Researcher: The target is a DUF503 domain-containing protein from a Myxococcales bacterium: MFIGVLRLVFQIPGAASLKDRRRVVKSFKDRVRARFPVSIAEVGDLERYQVATLGVAIISGEAARCDEVLSAVSRAAAQANDAVLADVATEIIPFGAGGSSIRGGIEQALSRSSNTEEDT

The starting nanobody, numbered sequentially along its chain, is: QVQLQESGGGLVQPGGSLRLSCSASGSISSFNAMGWYRQALGKQRELVANINSGGGTAYIDSVKGRFTISRDNAKNMVYLQMNSLKPEDTAVYFCNAIVLGPRISYAFQFYWGQGTQVTVSS

Modeller: All structures and binding outcomes here are predictions, with no measurements behind them.

Researcher: The first round is Arg103→Gly in the binder's CDR3, where the arginine lies against target Asp67. What does that do to target engagement?

Modeller: Engagement is predicted to be much weaker, with no reliable pose. Glycine probably costs both the contact with Asp67 and some loop stiffness. The starting design remains the parent.

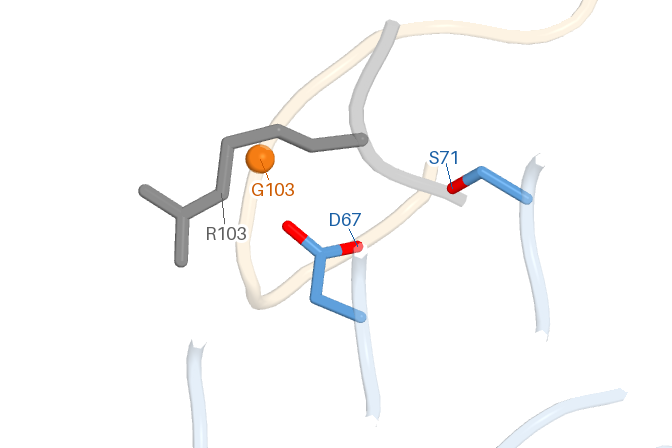
Arg103→Gly near target Asp67 and Ser71, with the old side chain gray, the new one orange and target residues blue. Here and below, any dashes link polar atoms that lie close in one sampled model; the discussion ignores those that don't recur across predictions.

Researcher: CDR3's Gln109 has no lasting target contact. Is Gln109→Glu a gain-of-affinity swap?

Modeller: No, predicted affinity is about the same, so the parent stays. Glutamate also makes no lasting contact, which may be why its charge is tolerated. Binder Ile98 loses its packing on target Leu85.

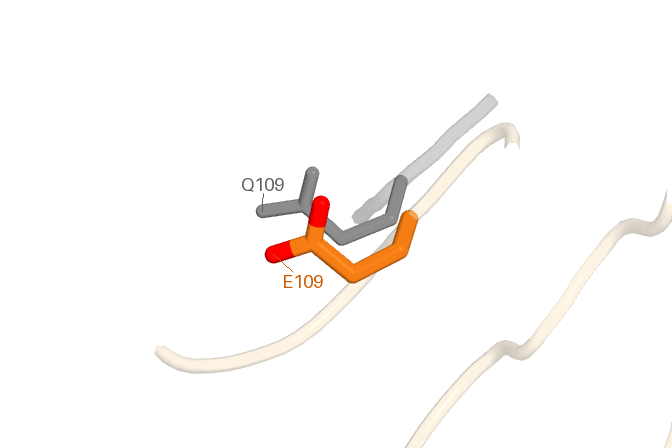
Gln109→Glu, with no target residue close enough to draw.

Researcher: CDR3's Ile104 packs against target Leu70, Ser71 and Thr90, and its backbone hydrogen-bonds to Asp67 and Ser71. What would you expect from Ile104→Tyr?

Modeller: It probably weakens binding greatly, and is dropped. No dependable pose emerges. A long aromatic ring may fit poorly where a compact, branched side chain sits between the target's helix and strand.

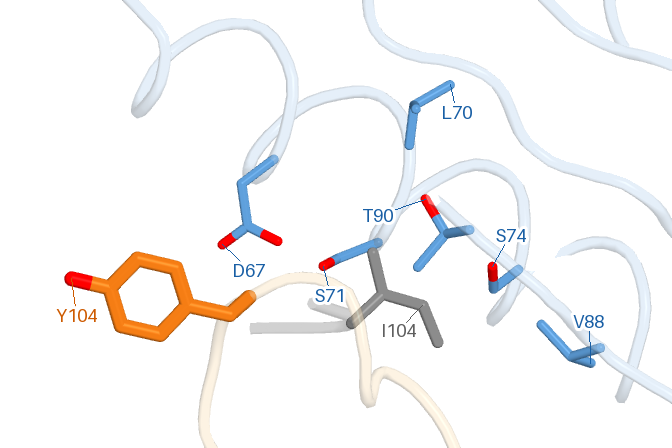
Ile104→Tyr among target Asp67, Leu70, Ser71, Ser74, Val88 and Thr90.

Researcher: Phe110, also in CDR3, rests on the target strand at Leu85, Ala86 and Asp87. Does Phe110→Tyr do anything to binding?

Modeller: Yes, it is predicted to weaken it, so phenylalanine stays. The pose becomes uncertain. The added hydroxyl may lack room or a hydrogen-bond partner against that strand.

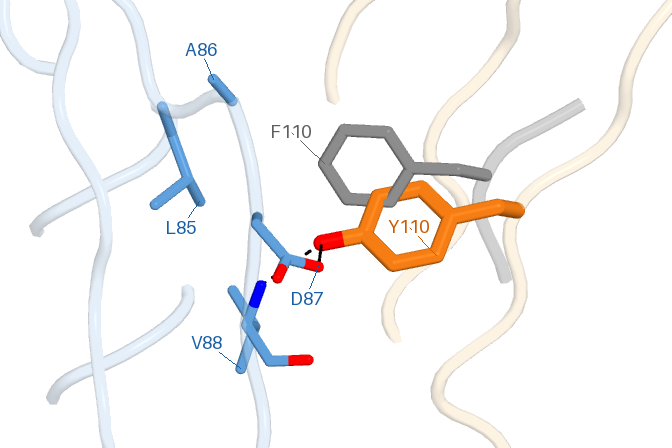
Phe110→Tyr beside target Leu85, Ala86, Asp87 and Val88.

Researcher: Back to the binder's Ile104, against target Leu70, Ser71 and Thr90. Is Ile104→Ser an upgrade?

Modeller: No, a large predicted downgrade, again without a trustworthy pose, and it is dropped. Serine could offer the same backbone hydrogen bonds but little nonpolar surface. Together with tyrosine, this suggests the spot suits isoleucine's size and hydrophobicity.

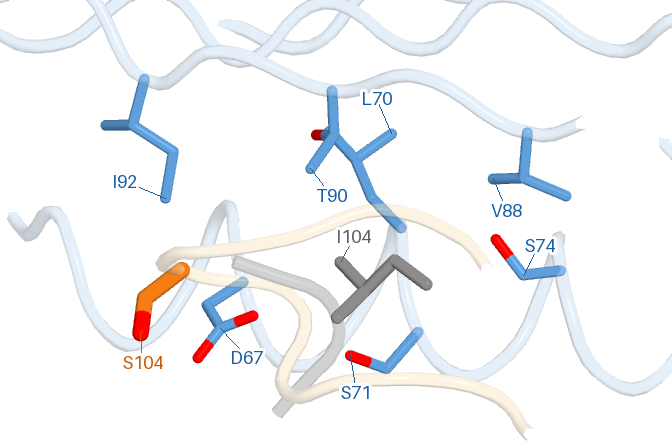
Ile104→Ser overlaid near target Asp67, Leu70, Ser71, Val88 and Thr90.

Researcher: CDR2's Tyr59 only grazes target Pro13. Is Tyr59→Lys expected to increase affinity?

Modeller: No, a decrease is expected, and tyrosine stays. The variant cannot be placed with confidence. So faint a contact does not explain the loss.

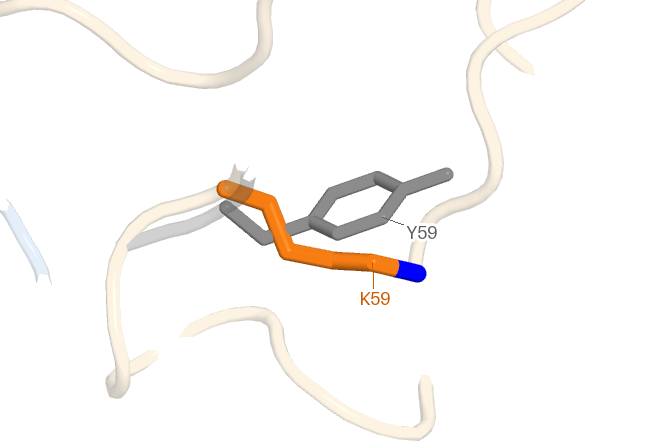
Tyr59→Lys in overlay, with no target residue close enough to draw.

Researcher: CDR3's Tyr106 makes no persistent target contact. How does Tyr106→Phe affect engagement?

Modeller: Engagement is probably stronger, and this becomes the parent. Phenylalanine makes no persistent contact either, and binder Ile98 comes off target Leu85, so the contacts leave the gain unexplained.

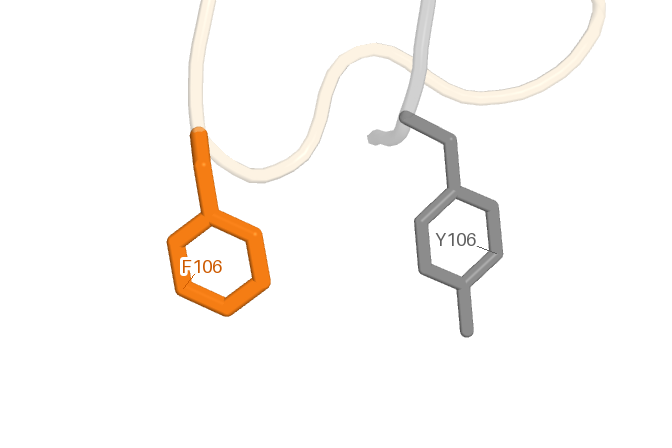
Tyr106→Phe in overlay, with no target residue close enough to draw.

Researcher: CDR2's Asn50 sits against target Val84. Does Asn50→Glu gain affinity?

Modeller: No, it sharply reduces predicted affinity and is discarded. No convincing pose remains. A longer polar side chain may be hard to accommodate against the nonpolar valine.

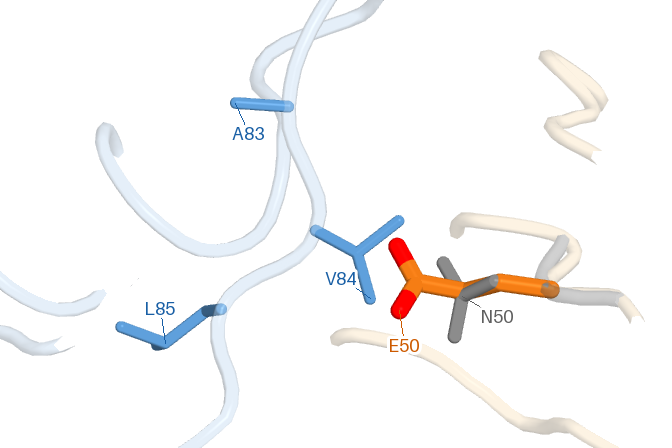
Asn50→Glu overlaid near target Ala83, Val84 and Leu85.

Researcher: CDR1's Asn32 just brushes Arg75 and Ala78 on the target's helix. What would Asn32→Glu do to binding strength, if anything?

Modeller: Probably strengthen it, making this the new parent. Glu32 packs against Arg75 and Ala78 and hydrogen-bonds to target Gln79 through both backbone and side chain. Binder Ser53 adds a backbone hydrogen bond to Gln79. The extra reach, and a negative charge near an arginine, plausibly account for the gain.

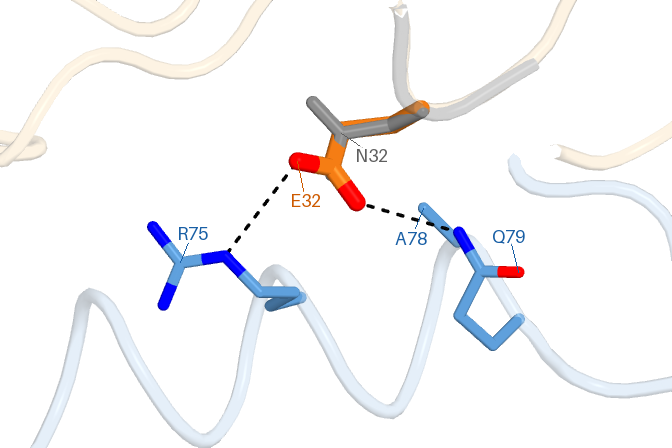
Asn32→Glu beside target Arg75, Ala78 and Gln79.

Researcher: CDR2's Asn52 packs on target Gln79 and hydrogen-bonds to its backbone and to Asn81. CDR3's Ser105 hydrogen-bonds to target Asp67. Does Asn52→Ser + Ser105→Glu change binding at all?

Modeller: Yes, modelled binding is far weaker, so neither swap is kept. Both new residues only skim the target, and binder Ser53 and Gly54 lose backbone hydrogen bonds to Gln79. Serine may be too short to sustain that network, and glutamate may repel Asp67, but this round cannot separate the two.

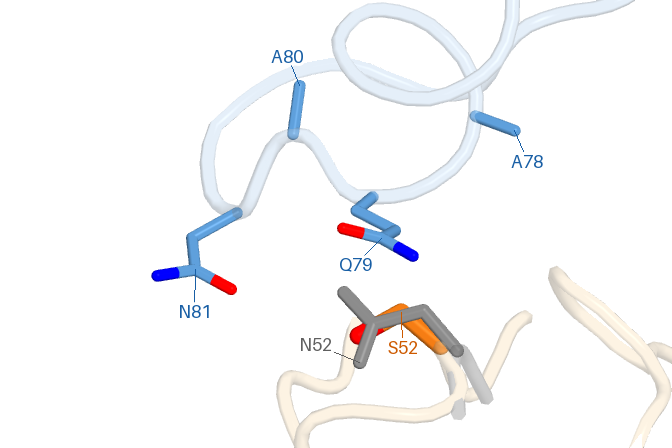
The Asn52→Ser swap near target Ala78, Gln79, Ala80 and Asn81.

Researcher: In CDR3, Ala107 has no steady contact, while Phe108 lies against target Ser74, Leu85 and Val88. Is Ala107→Arg + Phe108→Leu an upgrade?

Modeller: Yes, a predicted upgrade, and both swaps enter the parent. Arg107 forms a salt bridge with target Asp67, packs on Thr90 and hydrogen-bonds to its backbone. Leu108 rests on Ser74 and Arg75, and binder Phe106 gains a backbone hydrogen bond to target Ser71.

Some contacts go: binder Glu32 with target Ala78, Gly54 with Gln79, and Arg103 with Asp67. The loop seems to settle differently. The new charge pair is a plausible benefit, though neither swap can be credited alone.

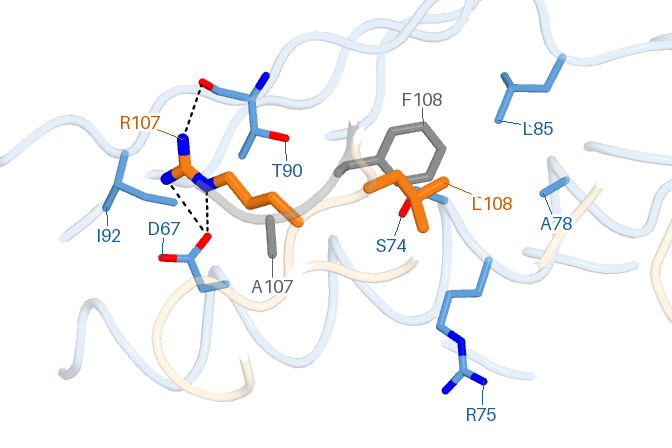
Ala107→Arg + Phe108→Leu among target Asp67, Ser74, Arg75, Leu85 and Thr90.

Researcher: CDR2's Ala58 lightly touches target Pro13 and Val84, and CDR3's Ser105 now only grazes Asp67. Should Ala58→Ile + Ser105→Arg increase affinity?

Modeller: No real change is expected, so the parent stands. Ile58 packs against target Pro13 and the stretch from Asn81 to Val84, and binder Ile60 gains contact with Pro13. Arg105 hardly reaches Asp67, perhaps because Arg107 already pairs with it.

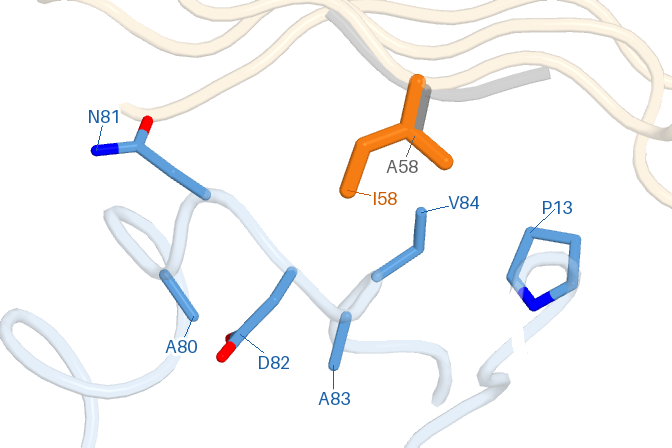
The Ala58→Ile swap near target Pro13 and Asn81 through Val84.

Researcher: And Ala58→Ile alone, replacing that light touch on target Pro13 and Val84? What happens to engagement?

Modeller: Probably no change, and alanine stays. The same extra packing appears, so it seems unlikely that Arg105 was masking a benefit. Covering more of this patch brings no predicted gain, for reasons the contacts do not reveal.

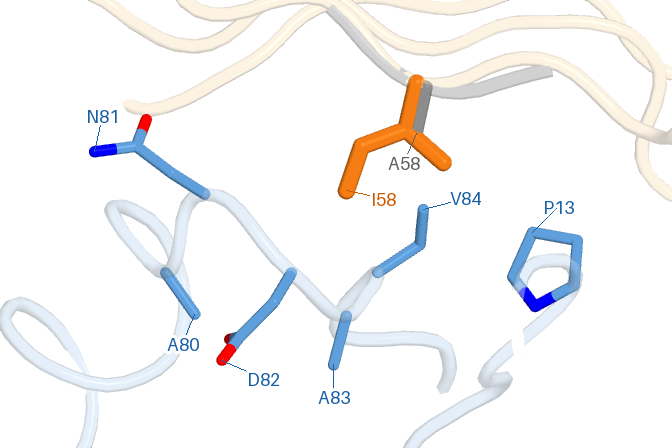
Ala58→Ile alone, beside target Pro13, Asn81, Asp82, Ala83 and Val84.

Researcher: In the current parent, CDR1's Glu32 packs and forms a salt bridge with target Arg75, and hydrogen-bonds to Gln79. Is the reversion Glu32→Asn a gain in affinity?

Modeller: No, predicted affinity falls steeply, so glutamate is retained. Asn32 packs only on Ala78, and binder Ser53 loses its backbone bond to Gln79. CDR3 shifts too: Leu100, Pro102 and Ile104 regain contacts with the target helix, while Phe106 loses its bond to Ser71 and Arg107 its salt bridge to Asp67. Glu32 therefore appears to steady the wider pose.

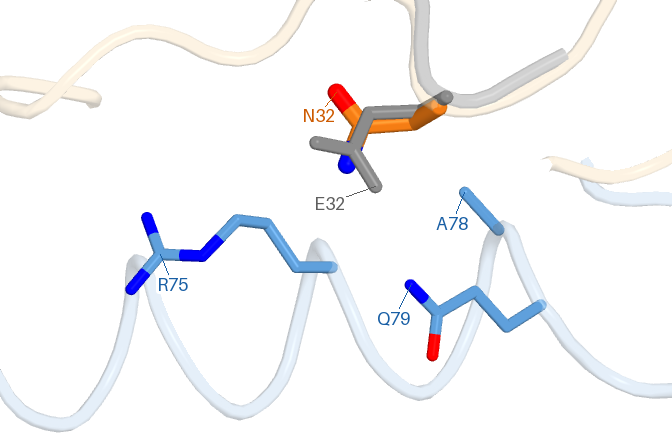
Glu32→Asn beside target Arg75, Ala78 and Gln79.

Researcher: What would you expect from Asn50→Gln, at the CDR2 position packed against target Val84?

Modeller: Probably much weaker binding, so asparagine stays. Glutamine still meets Val84, but binder Ser53 loses its backbone bond to target Gln79. Since neutral glutamine and charged glutamate both fare badly, their extra length is the likelier problem.

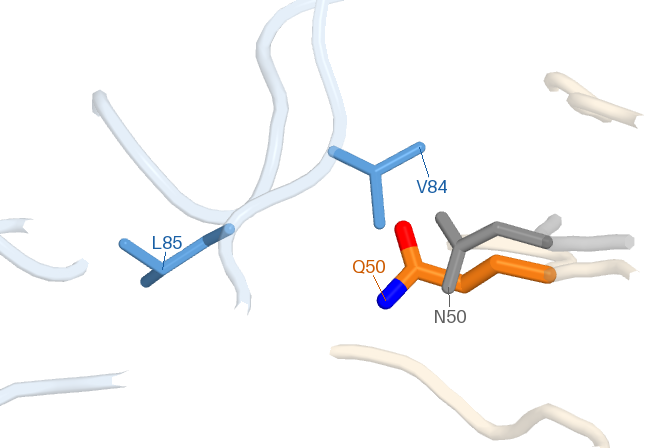
Asn50→Gln beside target Val84 and Leu85.

Researcher: Which design comes out best overall?

Modeller: The one carrying Asn32→Glu + Tyr106→Phe + Ala107→Arg + Phe108→Leu. It is predicted to bind far better than the start, with a confidently modelled interface: QVQLQESGGGLVQPGGSLRLSCSASGSISSFEAMGWYRQALGKQRELVANINSGGGTAYIDSVKGRFTISRDNAKNMVYLQMNSLKPEDTAVYFCNAIVLGPRISFRLQFYWGQGTQVTVSS

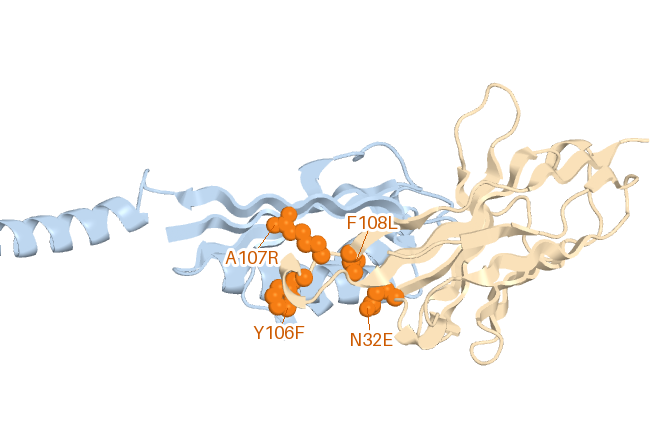
The final complex, with the target pale blue, the binder pale orange and the changed side chains as orange spheres.

Researcher: What does this target want from a binder?

Modeller: The predictions favor complementary charges along its helix: binder Glu32 facing target Arg75, and Arg107 facing Asp67. They also favor hydrogen bonds around target Gln79, supplied by binder Glu32, Asn52 and Ser53, with Asn52 also reaching Asn81.

Packing completes the interface. Binder Leu100 and Leu108 lie on the helix at Arg75, Phe110 covers the strand from Ala86 to Val88, and Leu47 and the short Asn50 meet Val84. Phenylalanine is preferred to tyrosine at both 106 and 110.

The predictions argue against lengthening binder position 50, returning 32 to asparagine, putting lysine at 59 or combining Ser52 with Glu105. Arg103 and Ile104 are also safest left alone: replacing them is costly in the starting design, although neither holds a steady contact in the final one. Extra bulk at 58 adds contacts without improving predicted binding.